# Side-chain replacements in a nanobody against a bacterial amidohydrolase-related protein

The target was a bacterial amidohydrolase-related domain-containing protein, possibly a single domain of it.

Target sequence: MIAPRGDWGELMEEQLAEENPEALLADGFDEALIGITANYHSPTVAVYDLAKCVKILMDQGMSDEEAVEYLSFNTLSAYVGPNGPLFIRTE

Its site combined a strand and flanking loops around Glu22 to Asp27 with a helix bearing Tyr70, Phe73 and Asn74, followed by a loop from Ser77 to Val80. The binder was a 117-residue nanobody, numbered sequentially rather than by an antibody scheme.

Starting nanobody: QVQLQESGGGLVQPGGSLRLSCAASGSLSRFSQMGWYRQAPGKQRELVAAIYLYGMKLYADSVKGRFTISRDNAKNTVYLQMNSLKPEDTAVYYCTARDRDTDELYWGQGTQVTVSS

The predicted pose of the binder on its target:
Amino acid sequence: MIAPRGDWGELMEEQLAEENPEALLADGFDEALIGITANYHSPTVAVYDLAKCVKILMDQGMSDEEAVEYLSFNTLSAYVGPNGPLFIRTE
Amino acid sequence: QVQLQESGGGLVQPGGSLRLSCAASGSLSRFSQMGWYRQAPGKQRELVAAIYLYGMKLYADSVKGRFTISRDNAKNTVYLQMNSLKPEDTAVYYCTARDRDTDELYWGQGTQVTVSS
Repeated sequence: MIAPRGDWGELMEEQLAEENPEALLADGFDEALIGITANYHSPTVAVYDLAKCVKILMDQGMSDEEAVEYLSFNTLSAYVGPNGPLFIRTE
Repeated sequence: QVQLQESGGGLVQPGGSLRLSCAASGSLSRFSQMGWYRQAPGKQRELVAAIYLYGMKLYADSVKGRFTISRDNAKNTVYLQMNSLKPEDTAVYYCTARDRDTDELYWGQGTQVTVSS
């Protein structure tokens, strides 16, 4: 069976848009999108793997320390309402 | 006191483009994030785009790929480039800025965008 590799993010974005059209997505971090929330009484939001976000930023030229600081400032200061994405540690 | 002044709204045909501007009365480094909300008649306000102090951007799925938020720190201005506009984008668009120290959210007065034939 041939399933398109690399389209899991697209499938998750399609499901997210269906469940919550107002969900916010982080620009440039599609490869770090690993899921959507399943909380019954809160809006469905995007879930990003923090380590993958760091790797994306490092591939763009940041040092590890710069990437971690960048994400810390954005994620720590970033309440944008109930539709904002979550950044989680998986390891 | 922070003042936000929007401009660039107007009437445009479906498929057209508009660029909204939001001039702040002071340095953008004061804000942890800036963004654009919109409110259509009879609907709640929704955040469609945001930009953080260090440049990370968020978009609602409904505008992803069509709208681009950016800023010019030298001009203390945030922009929303809106391409491929649809009638569903018709709304009053509000610029917002969140004070990095007090966490207070400031609002502009709004600019009308109407997408119609």

All structures and binding effects here were computational predictions, not laboratory measurements. Each mutant was built on the incumbent, the best design up to that point, and compared with it.

## Mutant 1: Gly55His

When Gly55His was applied to the binder, predicted binding went down. Gly55, in CDR2, had only grazed target Tyr70, and histidine added just a brush with target Asn74. These contacts did not explain the drop, though the loop may have needed glycine's backbone freedom. The starting design remained the incumbent.

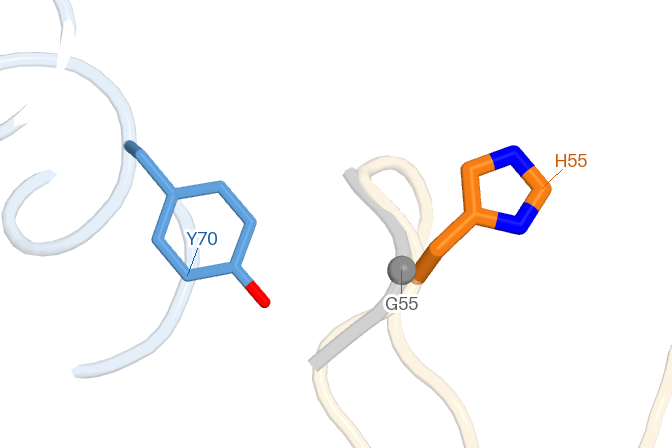
Gly55His beside target Tyr70, with the old side chain gray, the new one orange and target residues blue. Each close-up shows one of several predicted models, with close polar atoms joined by dashes; some don't hold up in repeat predictions, and the text doesn't count them.

## Mutant 2: Tyr54Arg + Asp103Met

Following Tyr54Arg + Asp103Met, the target was predicted to be bound better than by the incumbent. Tyr54, in CDR2, had rested against target Tyr70 and Phe73. Arginine kept that packing and added a salt bridge to target Glu69, suiting an aromatic patch with an acidic edge. Position 103, in CDR3, made no lasting contact before or after, although removing its negative charge might have helped near an acidic target. Neither replacement was tested alone, and both were carried forward.

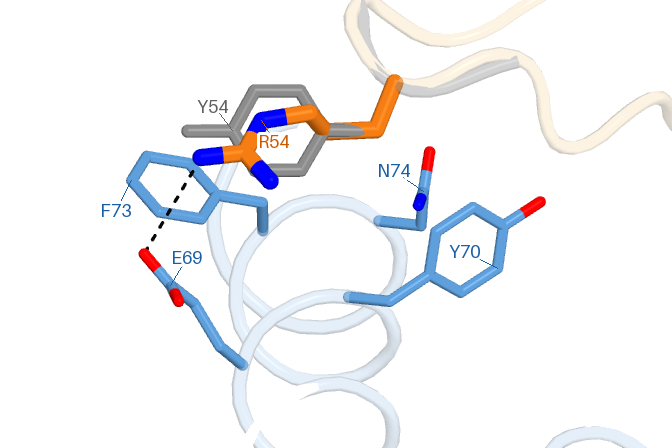
Tyr54Arg with target Glu69, Tyr70, Phe73 and Asn74.

## Mutant 3: Ser32Tyr + Gly55Pro

In the Ser32Tyr + Gly55Pro mutant, the modelled association was far weaker than in the incumbent, and no reliable pose emerged. Ser32, in CDR1, had lightly touched target Ser77 and Ala78, while Gly55 skimmed target Tyr70 and Asn74. Tyrosine may have been too bulky, or proline too restrictive for the CDR2 backbone. The pair was discarded.

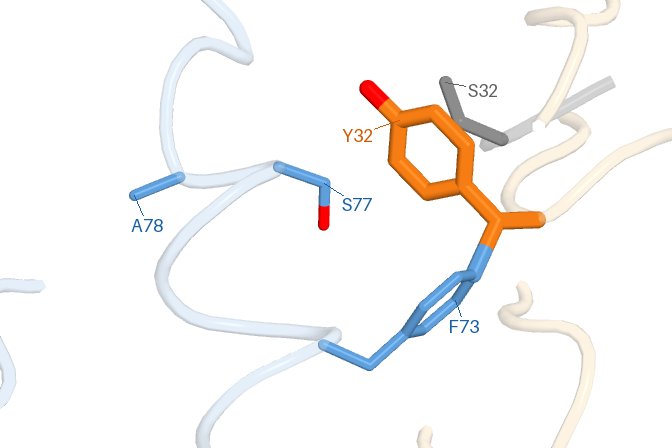
Ser32Tyr near target Phe73, Ser77 and Ala78.

## Mutant 4: Ser32Val

The Ser32Val mutant's engagement with the target faded in the prediction. Valine packed against target Ser77, where serine had made only glancing contact, but binder Arg98 in CDR3 lost its hydrogen bond to the backbone of target Tyr79. The branched side chain may have shifted the neighboring loops at a cost greater than its gain. Ser32 was kept.

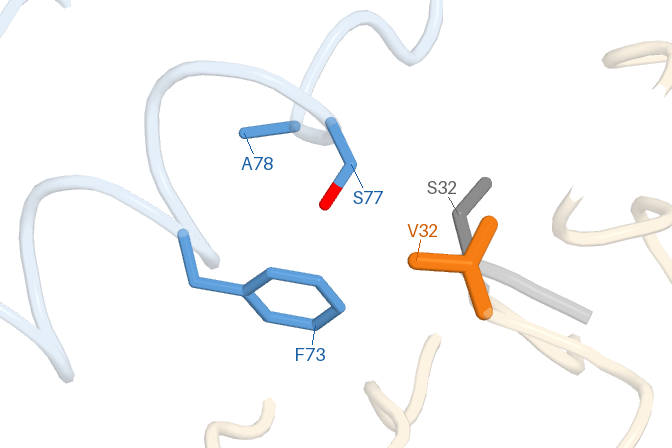
Ser32Val near target Phe73, Ser77 and Ala78.

## Mutant 5: Leu58Ile + Arg98Met

With Leu58Ile + Arg98Met, the binder was predicted to grip the target far worse, and it could not be placed with confidence. Leu58 had sat in a hydrophobic patch formed by target Leu24, Ala26, Val80 and Pro85. Isoleucine changed the shape offered to that patch, while methionine could not reproduce Arg98's hydrogen bond to target Tyr79. Either could have mattered, and neither was kept.

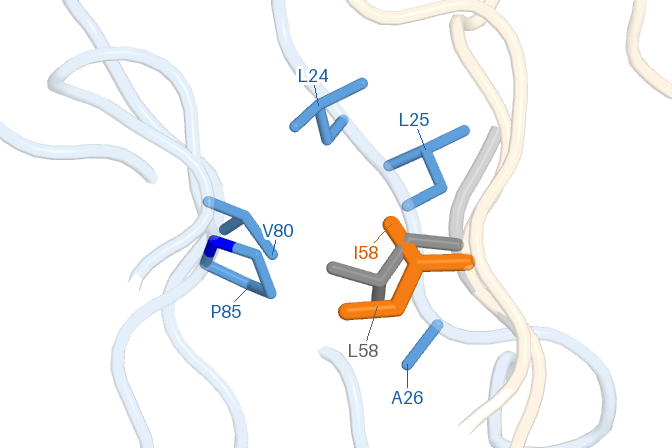
Leu58Ile among target Leu24, Ala26, Val80 and Pro85.

## Mutant 6: Tyr52Asn + Arg98Ser + Met103Glu

When Tyr52Asn + Arg98Ser + Met103Glu was applied, computed binding fell sharply, leaving no dependable pose. Tyr52, in CDR2, had packed against target Asn74 and Val80, and asparagine offered less nonpolar surface. Serine was probably too short to reach target Tyr79 as Arg98 had, and glutamate restored a negative charge at position 103, which had lacked steady contact. These effects could not be separated, and the incumbent stood.

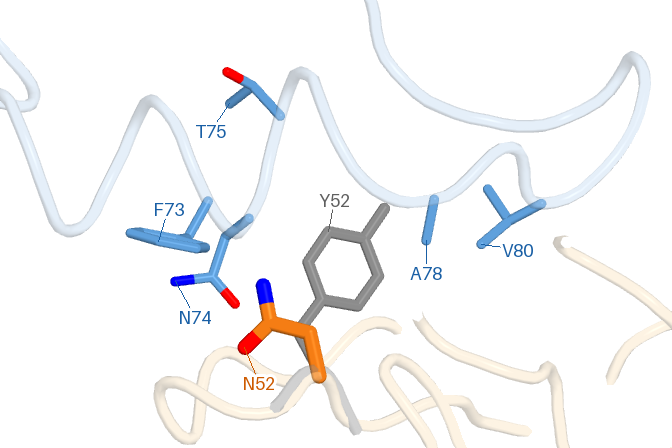
Tyr52Asn laid onto the earlier design's pose, near target Asn74, Ala78 and Val80.

## Mutant 7: Ser32Asn + Gly55Thr + Leu58Gly

Following Ser32Asn + Gly55Thr + Leu58Gly, the target was expected to be bound far worse, and the arrangement of the complex was uncertain. Glycine removed the side chain that had filled the patch around target Leu24 and Val80, a plausible cause. However, the other replacements enlarged two small residues lying close to the target and may have contributed. All were dropped.

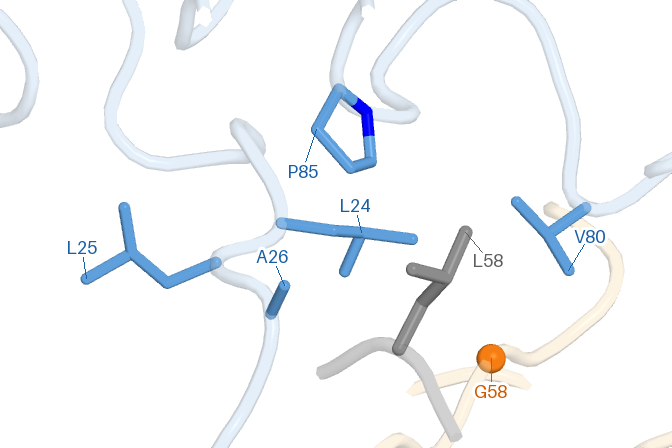
Leu58Gly among target Leu24, Ala26, Val80 and Pro85.

## Mutant 8: Gly55His + Leu58Tyr

In the Gly55His + Leu58Tyr mutant, predicted binding was far weaker, with no trustworthy pose. Gly55His alone had been unfavorable on the starting design, though less severely. That suggested an added cost from tyrosine, whose long, polar-tipped ring may not have fitted leucine's place between target Leu24 and Pro85. The incumbent was unchanged.

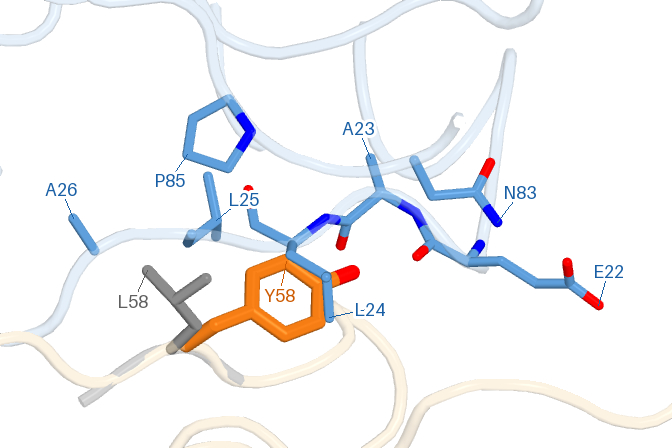
Gly55His + Leu58Tyr laid onto the earlier design's pose, showing position 58 near target Leu24, Ala26 and Pro85.

## Mutant 9: Tyr52Arg + Arg98Ser

The Tyr52Arg + Arg98Ser mutant's predicted engagement fell away steeply, and no convincing pose remained. Arginine put a charge where tyrosine had packed against the uncharged target Asn74 and Val80, while serine again removed the side chain that bonded to target Tyr79. A target's overall acidity need not make every pocket welcome a positive charge, although this pair did not isolate that effect. It was set aside.

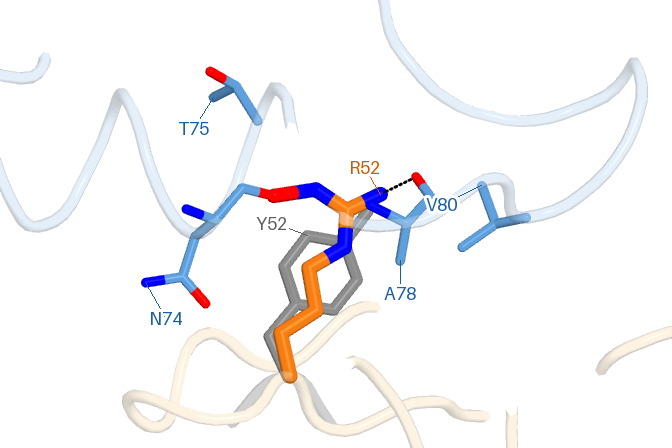
Tyr52Arg near target Asn74, Ala78 and Val80.

## Mutant 10: Leu58Ile

With Leu58Ile alone, the binder gripped the target far worse in the model and had no well-defined pose. Isoleucine matches leucine in size and hydrophobicity but branches closer to the backbone. The patch of target Leu24, Ala26, Val80 and Pro85 therefore seemed to select for shape. This replacement could by itself have accounted for mutant 5, and Leu58 stayed.

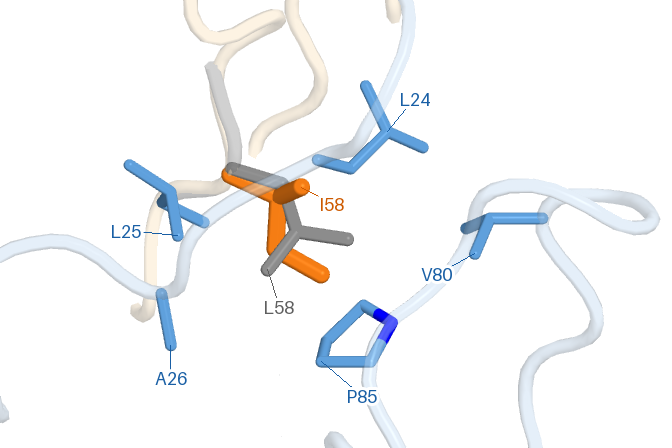
Leu58Ile with target Leu24, Leu25, Ala26, Val80 and Pro85.

## Mutant 11: Tyr52Leu

When Tyr52Leu was applied, predicted binding went up. Tyrosine had packed against target Asn74 and Val80, whereas leucine met target Asn74 and Ala78. A more compact hydrophobic side chain apparently fitted this junction of helix and loop better, and the aromatic ring and hydroxyl proved dispensable. This mutant became the incumbent.

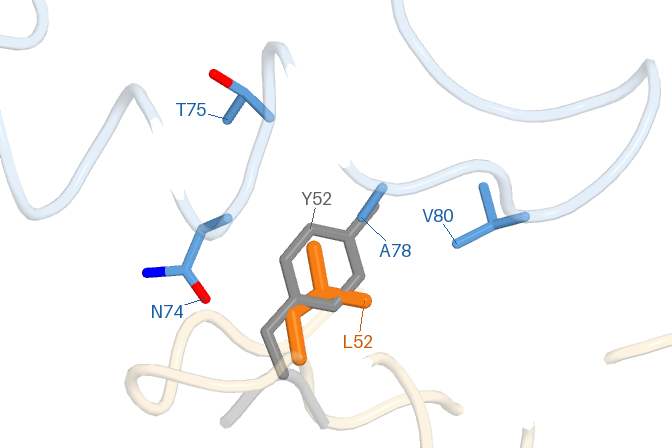
Tyr52Leu with target Asn74, Thr75, Ala78 and Val80.

## Mutant 12: Arg30Ser + Arg98His

Following Arg30Ser + Arg98His, the target was predicted to be bound far worse. Position 30, in CDR1, had no steady contact with either side chain. His98 packed against target Tyr79 but lacked arginine's hydrogen bond to its backbone, and binder Gln33 lost its packing on target Val80. Removing two positive charges near an acidic target may also have hurt. Neither replacement was retained.

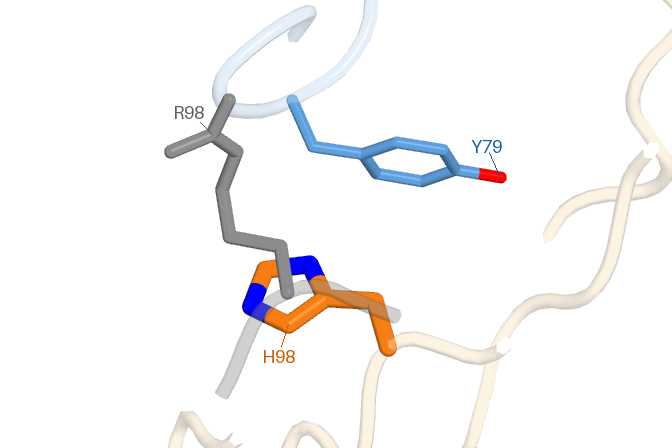
Arg98His beside target Tyr79.

## Mutant 13: Met56Phe

In the Met56Phe mutant, the computed association was far weaker, and no credible pose was found. Met56, in CDR2, had nestled among target Phe29, Tyr70, Asn74 and Phe87, with its backbone hydrogen-bonded to target Tyr70. Methionine's slender, flexible chain could presumably thread between those aromatic walls where a rigid ring could not. Met56 was kept.

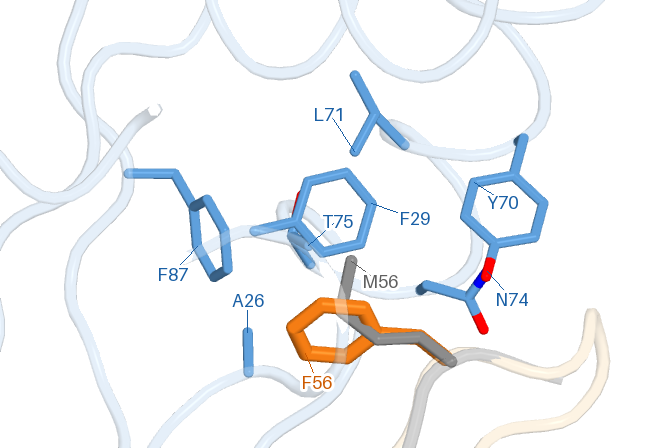
Met56Phe laid onto the earlier design's pose, among target Phe29, Tyr70, Asn74 and Phe87.

## Mutant 14: Leu105Glu

The Leu105Glu mutant's predicted engagement remained about steady. Neither side chain made lasting contact from this CDR3 position, which probably explained the tolerance. Binder Gln33 gained a hydrogen bond to the backbone of target Tyr79 without a clear overall benefit, and the incumbent kept Leu105.

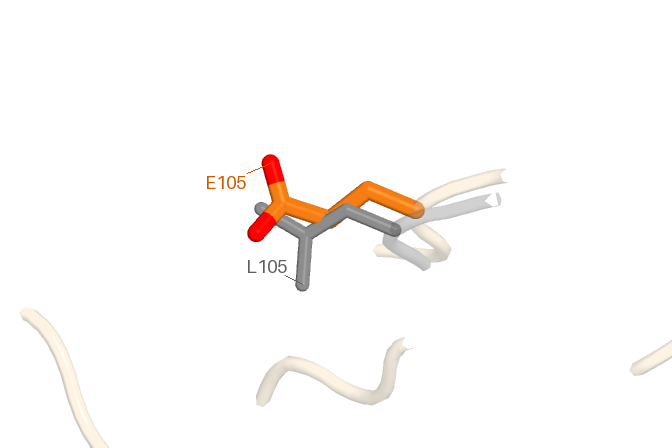
Leu105Glu, with no target residue close enough to be drawn.

## Mutant 15: Leu52Thr + Tyr59Glu

With Leu52Thr + Tyr59Glu, the modelled grip was far worse, and the binder's placement was unreliable. Threonine was shorter and more polar than the leucine that had packed against target Asn74 and Ala78. Tyr59 had paired its backbone with target Leu25 and leaned on target Asp27, so glutamate there risked repulsion between like charges. Either explanation was possible, and both replacements were dropped.

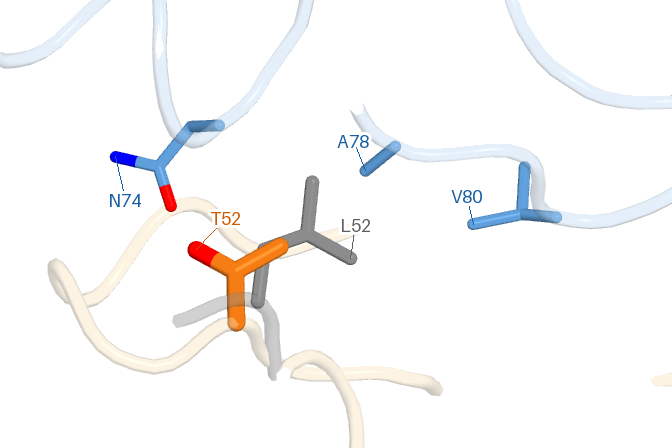
Leu52Thr laid onto the earlier design's pose, near target Asn74, Ala78 and Val80.

## Mutant 16: Ser32Thr + Leu52Lys + Leu53Phe

When Ser32Thr + Leu52Lys + Leu53Phe was applied, predicted binding dropped steeply, without a settled pose. Threonine added a branch beside target Ala78, and lysine brought a charge into Leu52's uncharged niche. Phenylalanine enlarged Leu53, which had packed against target Phe73 and hydrogen-bonded through its backbone to target Asn74. No single cause could be assigned, and the incumbent stood.

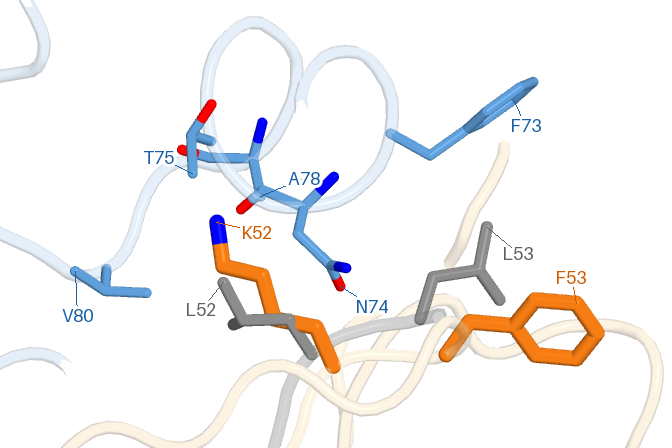
Leu52Lys + Leu53Phe laid onto the earlier design's pose, near target Phe73, Asn74 and Ala78.

## Mutant 17: Leu53Met + Tyr59Ala + Arg98Phe

Following Leu53Met + Tyr59Ala + Arg98Phe, the target was predicted to be bound better. Met53 and Ala59 gave up packing on target Phe73 and Asp27, respectively, but kept their backbone hydrogen bonds to target Asn74 and Leu25. Phe98 traded arginine's hydrogen bond for packing against target Tyr79.

Elsewhere, binder Gln33 left target Val80 to pack against target Tyr79 and bond to its backbone. The backbone of binder Met56 gained a hydrogen bond to target Asn74, and binder Asp61 no longer lay near the like-charged target Glu13. Since His98 had also packed against target Tyr79, that contact alone did not explain the gain. The replacements were carried forward together, with none individually credited.

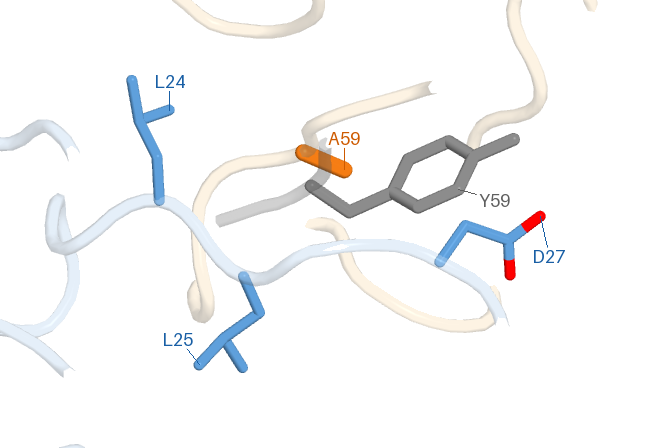
Tyr59Ala beside target Leu24, Leu25 and Asp27.

## The resulting design

Mutant 17 was the best design overall, with a confidently modelled interface and far better predicted binding than the start. It carried Tyr52Leu + Leu53Met + Tyr54Arg + Tyr59Ala + Arg98Phe + Asp103Met.

Final nanobody: QVQLQESGGGLVQPGGSLRLSCAASGSLSRFSQMGWYRQAPGKQRELVAAILMRGMKLAADSVKGRFTISRDNAKNTVYLQMNSLKPEDTAVYYCTAFDRDTMELYWGQGTQVTVSS

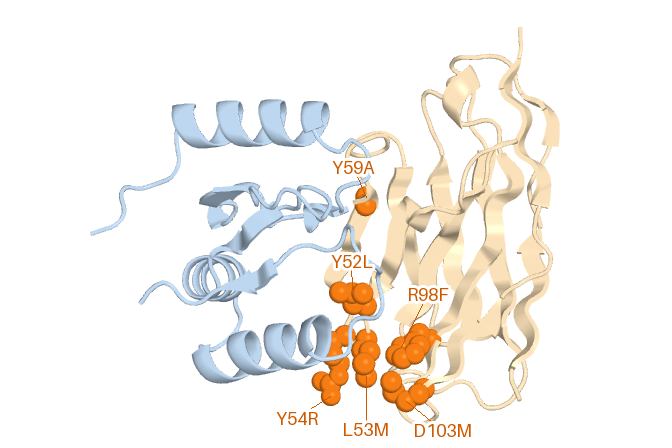
The whole final complex, with the target pale blue, the binder pale orange and side chains that differ from the start as orange spheres.

## What this target wants from a binder

The predictions favored an interface carried by CDR2, with closely fitting hydrophobic side chains. Binder position 58 called for leucine against target Leu24, Ala26, Val80 and Pro85, position 56 for flexible methionine among the target's aromatic rings, and position 52 for leucine beside target Asn74 and Ala78.

Backbone hydrogen bonds framed this core, linking binder residues 53 to 56 to target Asn74, and binder residues 57 and 59 to target Asp27 and Leu25. Binder Arg54 packed against target Tyr70 and Phe73, although its salt bridge to target Glu69 was absent from the final model. At the margins, binder Gln33 and Phe98 held target Tyr79, while binder Lys64 paired with target Asp30.

The predictions favored keeping binder Ser32 and Gly55 small, and avoiding isoleucine at 58 and phenylalanine at 56. Polar or charged replacements at 52 also fared poorly, though only ever in combinations. Within the core, shape appeared to matter as much as hydrophobicity.